# Designing a helical minibinder against a DUF2529 domain

The starting design is a 65-residue minibinder with two helices, and it rests its second helix against a DUF2529 domain-containing protein from Alteribacter.

Target sequence: MQKIFLTQLQGLVTKMNDTYEGAFEDGARLMAQSIVSGGRIGIYASGDMEGVVSQAIKGVDRLEGVVEISSTLDESFSEMDTVLLFSPSPNEAATCMLADQLRERGVSTVAVYTGEKRDDSPSLEDLADAAIDLGVTRGLIPGDDGRRKGQPRLLVALYAYYTLYFTVEEILEEHR

Starting design: MSEKQRIKIAISESIERTVNAALKKEFDRVMEEDGSLKAMLEALKAHKAGRKIMNDIVFDILFGD

Predicted starting complex, target first:
């Protein structure tokens, strides 16, 4: 069971990084621009994606100048800043409203989400300046009762965080 | 050449390379009517593809040669 989970997880992160290589670069560039310009990196996450916030703020590999934000946007955020948005749905109303408010203020946005896109409502794919789909919809391991186990979306989201983190670090090292 | 002129040229070259027909059409309209840097920037901000052009130019200024 664990070997199957690990193999499937590796496939998901590889596919995500290959498919969204350009979006990861675009997102990391926005973040690096904010850092060298004296701006801040905000992070917002909903649902089980909140685990990424702990890594970003308290982890050994935390982002420089990261602040946690709420769905009520702080008026001090401006064009110098970048906000990371993590959501288990591309169409989640609160996160999409925040993304739209950030866009109207000229704040750069990097969205990391998963789940089936609904065409009848606003989507993070369309609203954010860089958009990364984790490609995770269900648990990786079939259960005996027909229910799926091993929902990997937080693990894949943490991997996406590290992809951004290392890409930003590479950009900043070249700047120096 | 002035820094404003350099930025206008960079925007124009990026628009010429874009495949986004709606952005090209809006930009051509702006260039014919006003052509100021302010008008070009406003037109870019209205489109996601335009914001990417702006972001790439800013990145090159900050991190490029």
């Amino acid at each position: 069971m664990q070997k199957i989970f690990l193999t499937q997880l590796q496939g998901l992160v590889t596919k995500m990084n290959d498919t969204y290589e350009g979006a990861f670069e675009d997102g990391a560039r926005l973040m690096a621009q904010s850092i060298v310009s004296g701006g801040r990196i905000g992070i917002y996450a909903s649902g089980d994606m909140e685990g990424v916030v702990s890594q970003a703020i308290k982890g050994v590999d935390r982002l420089e100048g990261v602040v946690e934000i709420s769905s009520t946007l702080d008026e001090s955020f401006s064009e110098m800043d970048t906000v990371l948005l993590f959501s288990p749905s591309p169409n989640e109303a609160a996160t999409c409203m925040l993304a739209d408010q950030l866009r109207e203020r000229g704040v750069s946005t990097v969205a990391v989400y998963t789940g089936e896109k609904r065409d009848d409502s606003p989507s993070l794919e369309d609203l954010a300046d860089a958009a990364i789909d984790l490609g995770v919809t269900r648990g990786l391991i079939p259960g005996d009762d027909g229910r799926r186990k091993g929902q990997p979306r937080l693990l894949v989201a943490l991997y996406a965080y590290y992809t951004l983190y290392f890409t930003v670090e590479e950009i900043l090292e070249e700047h120096r | 050449m002035s820094e404003k002129q350099r930025i206008k040229i960079a925007i124009s070259e990026s628009i010429e390379r874009t495949v986004n027909a709606a952005l090209k059409k809006e930009f051509d309209r702006v260039m014919e009517e006003d052509g100021s840097l302010k008008a070009m920037l406003e037109a870019l901000k209205a489109h996601k593809a335009g914001r990417k052009i702006m972001n790439d130019i800013v990145f090159d200024i900050l991190f490029g040669d």

All structures and outcomes here come from a structure prediction model, so effects on binding are informed guesses and not measurements.

At one end of the interface, binder Lys48 hydrogen-bonds to the backbone of target Glu125 and Ala128. Binder Arg51 forms a salt bridge with target Asp129, close to the like charge of target Arg103. Binder Lys52 pairs with target Asp26, which also has the binder's Asp56 nearby. Further along, binder Asn55, Phe59, Leu62 and Phe63 cover a target surface that includes Leu30, Gln33, Val36 and Ile171.

## Step 1: K48H, F59D and F63H

This variant is inferior to the start by the score, and the model cannot place it reliably. It replaces the backbone-bonding lysine and both phenylalanines, which lie against target Gln33 and Ile171. Polar groups probably suit that partly nonpolar surface poorly, though the three effects cannot be separated.

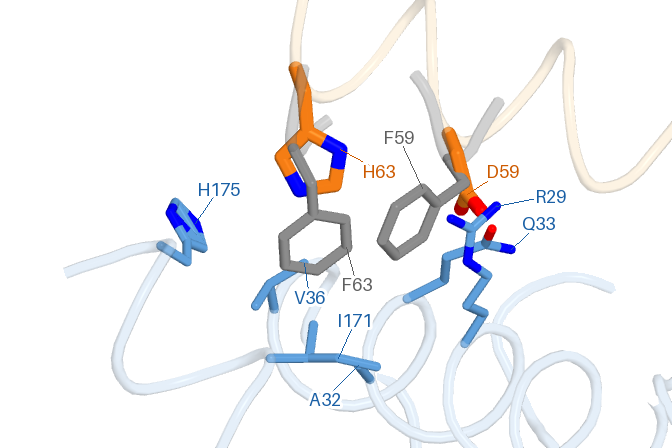
F63H and F59D overlaid on the starting pose near target Gln33, Val36 and Ile171, with old side chains gray, new ones orange and target residues blue. These views use one predicted model apiece and draw its polar contacts as dashes; the text counts only contacts that most of the models share.

## Step 2: K52F, N55Q and F59D

The score rates this combination inferior, and no dependable pose emerges. Phenylalanine cannot keep the salt bridge to target Asp26, glutamine lengthens the side chain beside target Leu30, and aspartate puts a charge where a ring met target Ile171. Any of these could contribute.

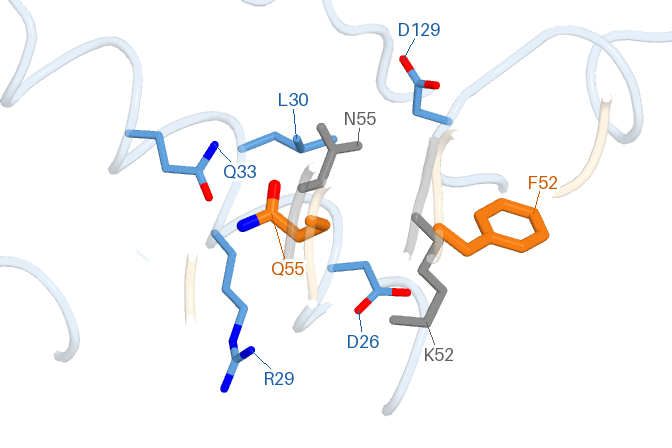
K52F and N55Q overlaid on the starting pose near target Asp26 and Leu30.

## Step 3: R51E

On its own, R51E is inferior by the score and leaves the placement uncertain. Reversing the charge could relieve repulsion from target Arg103, but it also sets an acid against target Asp129. The Asp129 salt bridge seems to be the more important relationship.

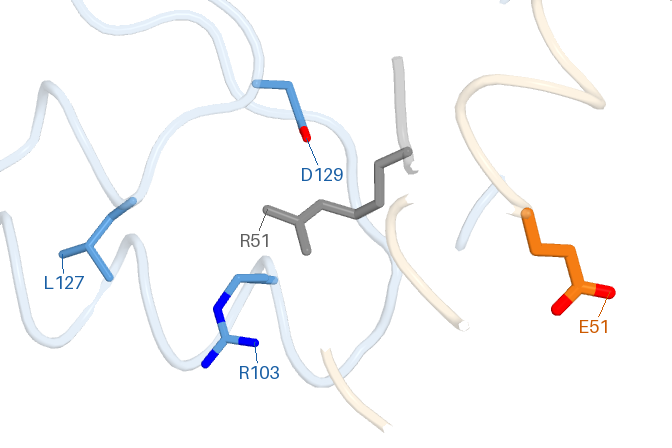
R51E overlaid on the starting pose with target Arg103 and Asp129.

## Step 4: R51Q, F59I and L62P

By the score this trio is inferior, with no trustworthy pose. Glutamine gives up the charge facing target Asp129, and isoleucine offers less surface than the ring it replaces. Proline, which lacks a backbone NH, may also distort the helix where binder Leu62 meets target Gln33.

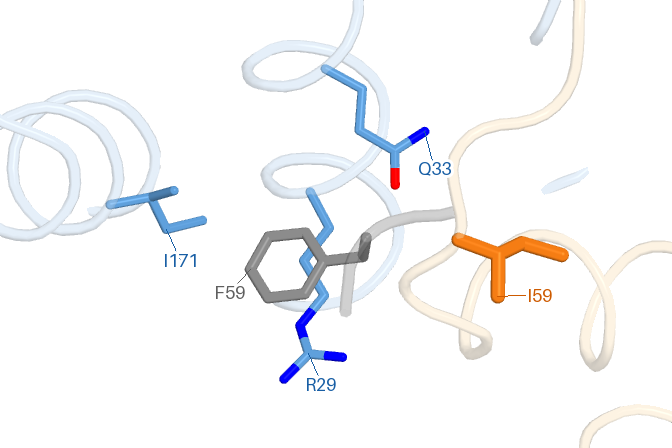
F59I overlaid on the starting pose beside target Arg29, Gln33 and Ile171.

## Step 5: G64S

The score is essentially unchanged. Position 64 lies in the binder's terminal loop, where neither glycine nor serine keeps a lasting contact with the target. The substitution is not carried forward.

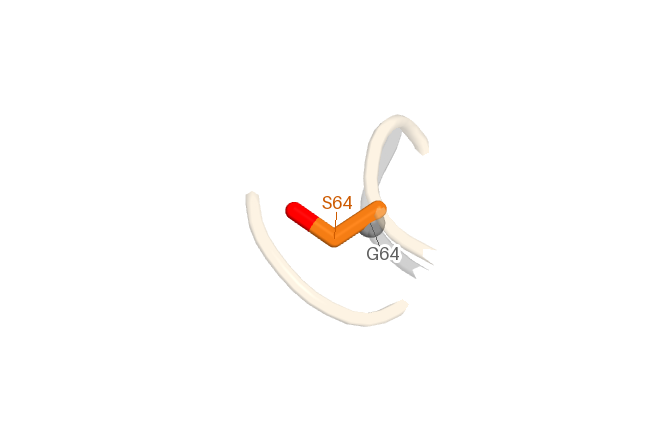
G64S, with no target residue close enough to be drawn.

## Step 6: K48N, V58N and F59W

These substitutions give an inferior score and an unresolved pose. Asparagine may be too short to reach the target backbone as binder Lys48 does, and tryptophan may be too large for the site of binder Phe59. The replaced Val58 only grazes target Gln33.

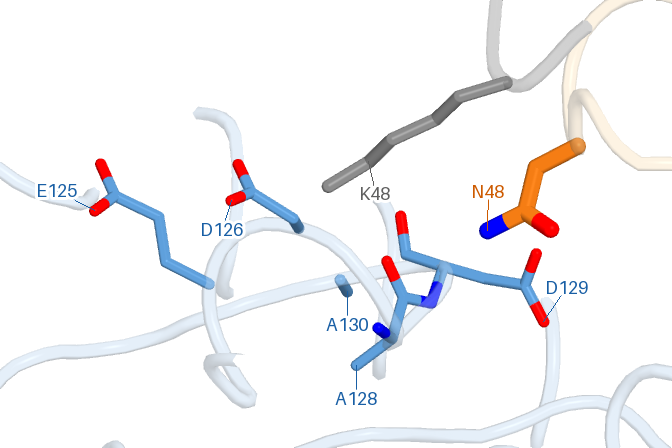
K48N overlaid on the starting pose near target Glu125, Ala128 and Asp129.

## Step 7: K48E

This single substitution is inferior by the score, and the model finds no convincing placement. Lysine can donate hydrogen bonds to the backbone carbonyls of target Glu125 and Ala128, whereas glutamate cannot. Nearby target Asp126 and Asp129 probably repel the new acid as well.

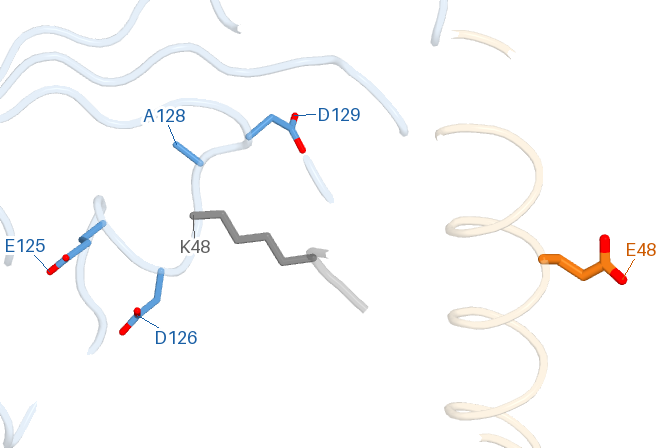
K48E overlaid on the starting pose among target Glu125, Asp126, Ala128 and Asp129.

## Step 8: K48L, R51Q and N55H

The result is inferior by the score, again without a reliable pose. Two positive charges disappear from beside the target's acidic loop, and a ring replaces the amide next to target Leu30. Losing the backbone bonds and the Asp129 salt bridge is a plausible cause.

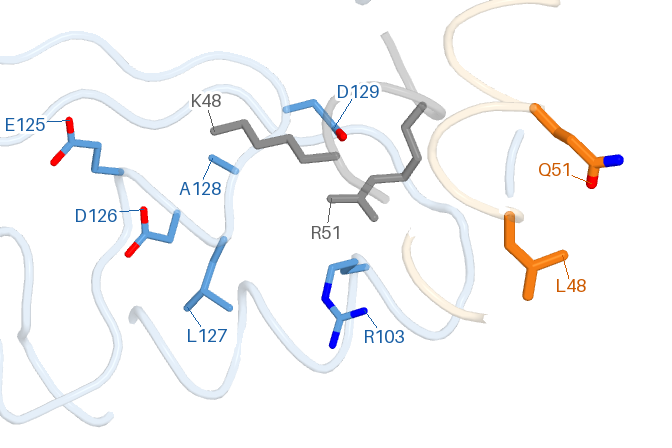
R51Q and K48L overlaid on the starting pose near target Glu125, Ala128 and Asp129.

## Step 9: V58H

V58H is far superior by the score and becomes the best design so far. Where valine only brushes target Gln33, histidine lies against it and forms a hydrogen bond.

The binder also settles into a different position, and helix 1 gains contacts: binder Ile9 with target Ser37, Glu13 with target Met80, and Glu16 with target Glu79. The gain may owe as much to this broader interface as to the new bond.

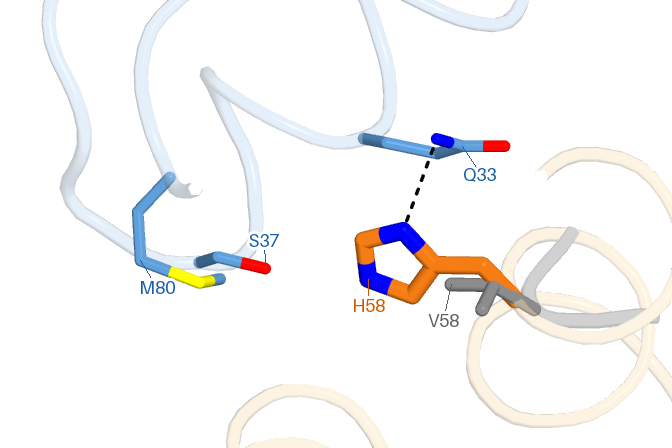
V58H with target Gln33, Ser37 and Met80.

## Step 10: I9V, F27L and L37E

Against the new best design, this variant is inferior by the score. Binder Val9 still reaches target Ser37, but Leu27 hardly meets target Arg103, which the phenylalanine ring covered. Binder Glu37 keeps only target Asp120, a like charge, where leucine also touched Ser121 and Pro122. Binder Arg51 loses a hydrogen bond to target Ser108 too. Thinner packing probably accounts for part of the decline.

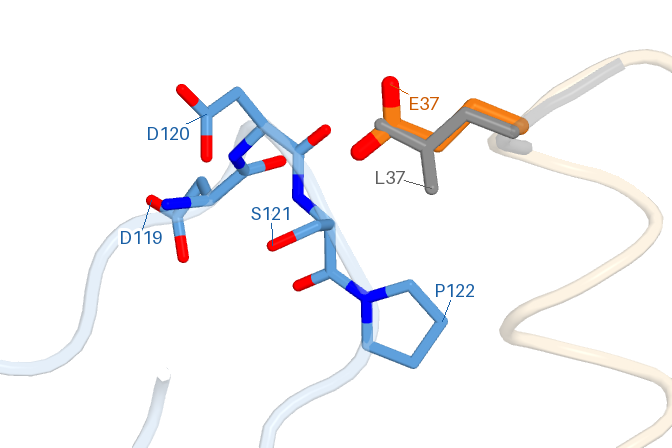
L37E beside target Asp120, Ser121 and Pro122.

## Step 11: E13K, L41D and F63M

The score marks this set as inferior. Binder Lys13 stays against target Met80, but Asp41 trades leucine's packing with target Pro122 and Asp126 for a likely repulsion from Asp126. Binder Met63 retains just target Val36 and His175 from the ring's wider footprint.

Binder Leu44 and Lys45 gain contact with target Asp126, while Leu44 leaves target Pro122 and binder Lys24 leaves target Glu104.

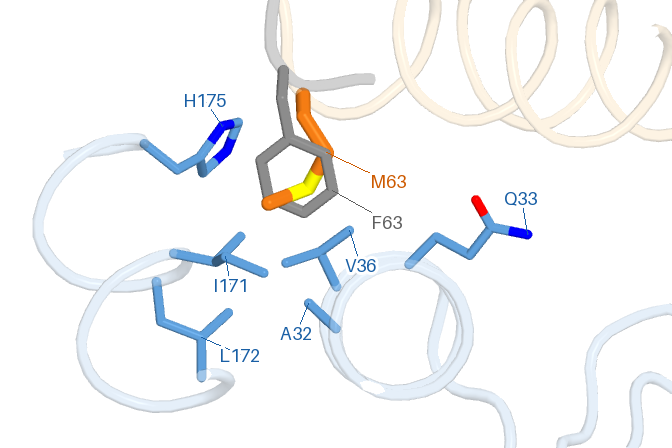
F63M with target Ala32, Gln33, Val36, Ile171 and His175.

## Step 12: E13L, R17N and K52R

Together these are far inferior by the score. Binder Arg52 preserves the salt bridge to target Asp26, so the trouble more likely lies in helix 1. There, Leu13 no longer holds target Met80, and Asn17 loses arginine's salt bridge to target Glu79. The binder moves, and its Ile9, Glu16 and Lys24 lose packing contacts as well.

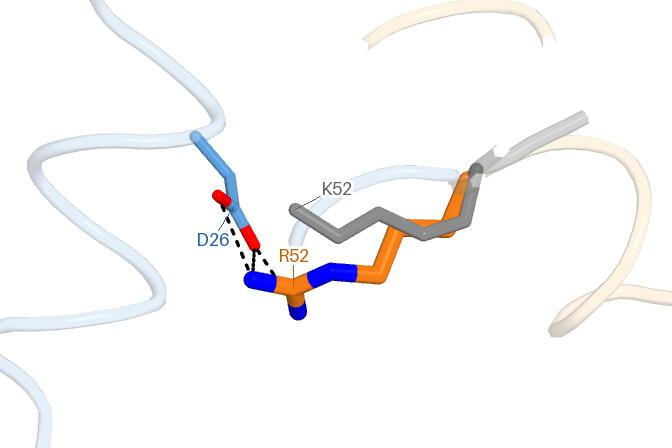
K52R beside target Asp26.

## Step 13: F27L, L41F and H47E

This design is also far inferior by the score. Binder Glu47 gains a salt bridge to target Arg103 and Phe41 adds contact with target Ser121, yet Leu27 again scarcely reaches Arg103. Binder Leu37 comes away from target Ser121 and Pro122, and binder Lys24 from target Glu104. An attractive new charge pair apparently does not make up for packing lost around it.

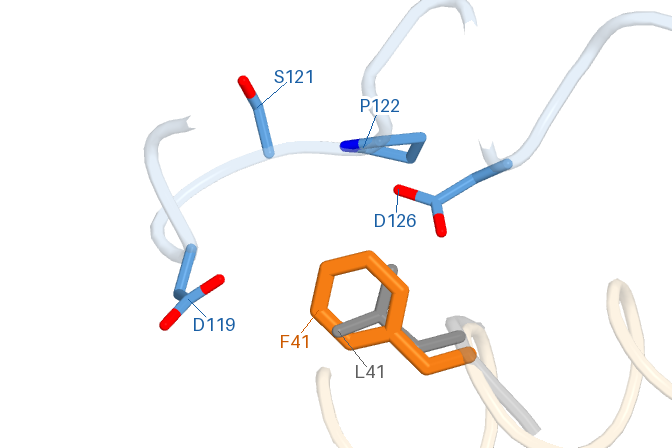
L41F with target Ser121, Pro122 and Asp126.

## Step 14: E16M, M40A and H58V

This combination is superior by the score and becomes the best design so far. Binder Met16 lies against target Glu79 as glutamate did, but without a like charge, which may explain the gain. Binder Ala40 gives up methionine's contact with target Pro122. The restored Val58 rests against target Gln33 without a hydrogen bond, so histidine is dispensable in this background.

Binder Arg51 gains a bond to the backbone of target Gly106, and binder Asp56 no longer sits close to target Asp26. All three substitutions are carried forward, and none can be credited alone.

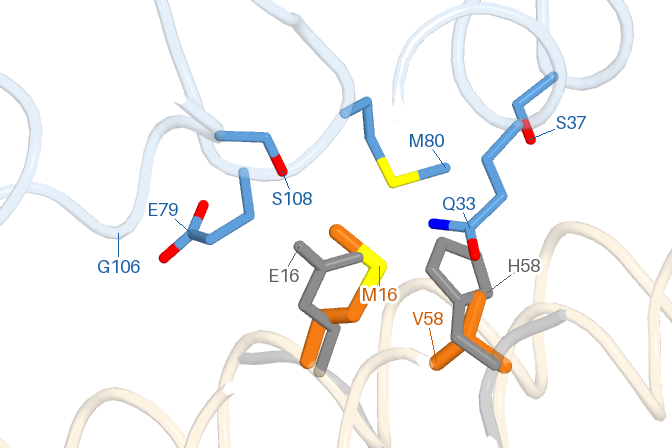
E16M and H58V with target Gln33, Glu79 and Met80.

## Step 15: M16A, R51H and F63N

The score finds this variant far inferior. Binder Ala16 loses target Glu79, and His51 keeps none of arginine's links to target Gly106, Ser108 and Asp129. Binder Asn63 touches only target His175. The binder is displaced, with its Phe59 and Leu62 losing their packing against target Gln33. Shortening side chains at three separate sites probably removes too much support.

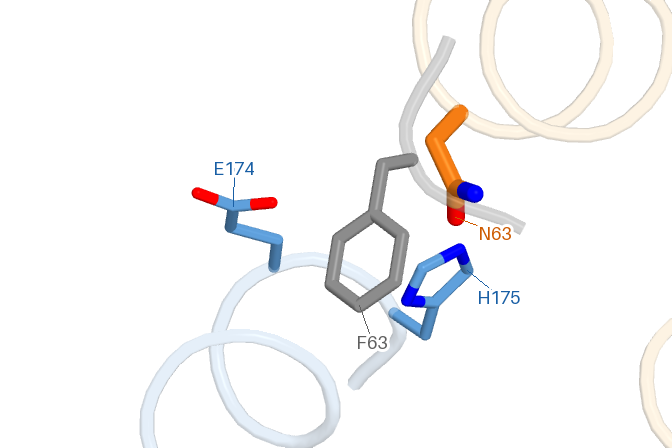
F63N near target Glu174 and His175, with the earlier binder overlaid on the new pose.

## Step 16: Q5L, M16L and H47M

By the score, this is level with the best design so far, which stays in place. Binder Leu16 keeps the contact with target Glu79, Met47 keeps that with target Arg103, and position 5 remains marginal. A few contacts of binder Arg51, Phe59 and Leu62 lapse without evident net cost.

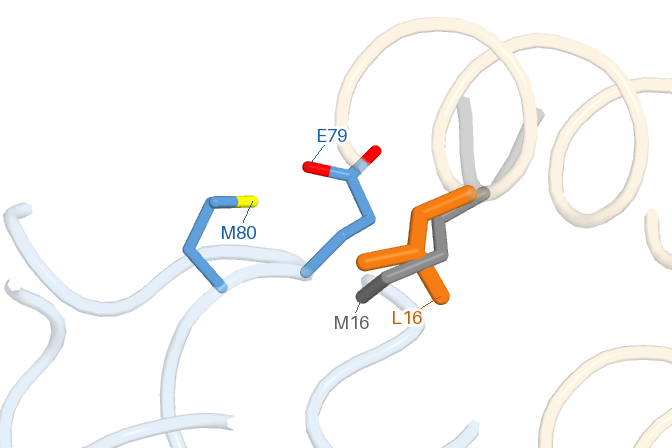
M16L beside target Glu79 and Met80.

## Step 17: E13D, L41F and K48Q

The score hardly moves, and these substitutions are not kept. Binder Asp13 still meets target Met80. Binder Gln48 bonds to the backbone of target Glu125, Asp126 and Ala128, suggesting that a long hydrogen-bond donor can serve here without a charge.

Binder Phe41 again adds target Ser121 while binder Leu37 loses Ser121 and Pro122. The ring is therefore unlikely to explain the large drop in step 13 by itself.

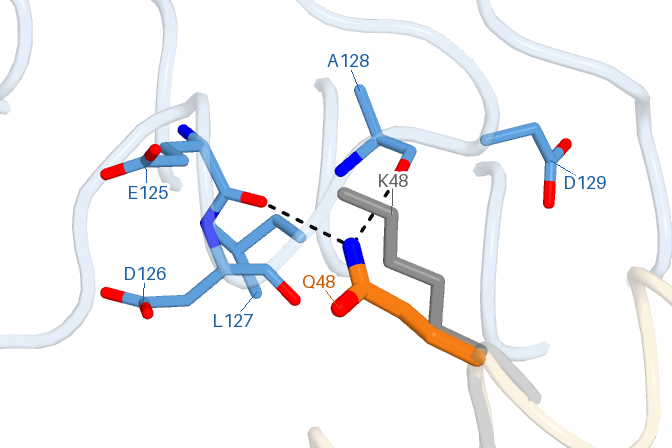
K48Q with target Glu125, Asp126 and Ala128.

## Step 18: M16P

Alone, M16P is far inferior by the score, and the model can no longer position the binder with confidence. Proline removes the long side chain facing target Glu79 and probably kinks helix 1 in the middle of its contact surface.

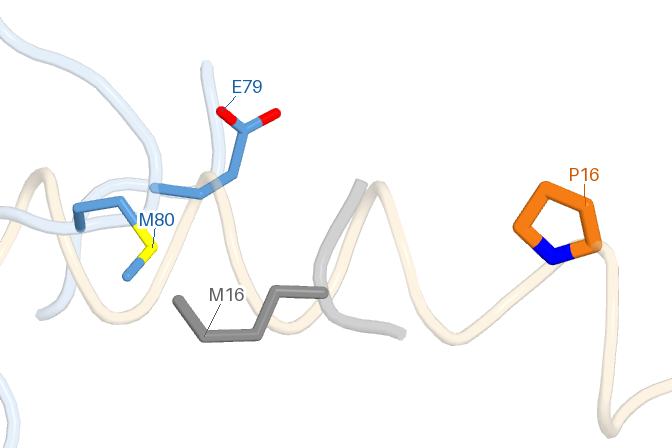
M16P overlaid on the earlier pose near target Glu79 and Met80.

## The final design

The best design overall comes from step 14. It is far superior to the start by the score, and its predicted interface is confident. Because position 58 returns to valine, it differs from the start only by E16M and M40A.

Final design: MSEKQRIKIAISESIMRTVNAALKKEFDRVMEEDGSLKAALEALKAHKAGRKIMNDIVFDILFGD

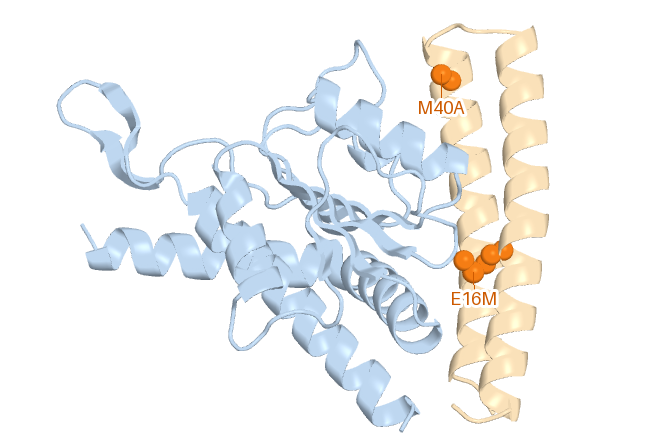
The final complex, with the target pale blue, the binder pale orange and the side chains that differ from the start as orange spheres.

## What this target wants from a binder

The predictions favor a binder that engages with both helices. On helix 2, they favor a long hydrogen-bond donor at 48, lysine or perhaps glutamine, for the target backbone at Glu125 and Ala128. Arginine at 51 links target Gly106, Ser108 and Asp129, and a positive residue at 52 pairs with target Asp26.

Large nonpolar groups appear to suit the surface around target Gln33, Val36 and Ile171, here binder Phe59, Leu62 and Phe63. Binder Leu37, Leu41 and Leu44 supply similar packing around target Pro122. Position 58 can hold histidine or valine, depending on the background.

On helix 1, the predictions favor methionine or leucine at 16 and arginine at 17, both facing target Glu79. They also favor lysine at 24 for target Glu104 and phenylalanine at 27 against target Arg103. Much of this evidence comes from combined substitutions, so individual preferences are tentative.

The clearest things to avoid, each tested alone, are glutamate at 48 or 51 and proline at 16. Acids at 37, 41 or 59 and smaller side chains at 27 or 63 also look unfavorable, though they appear only alongside other changes.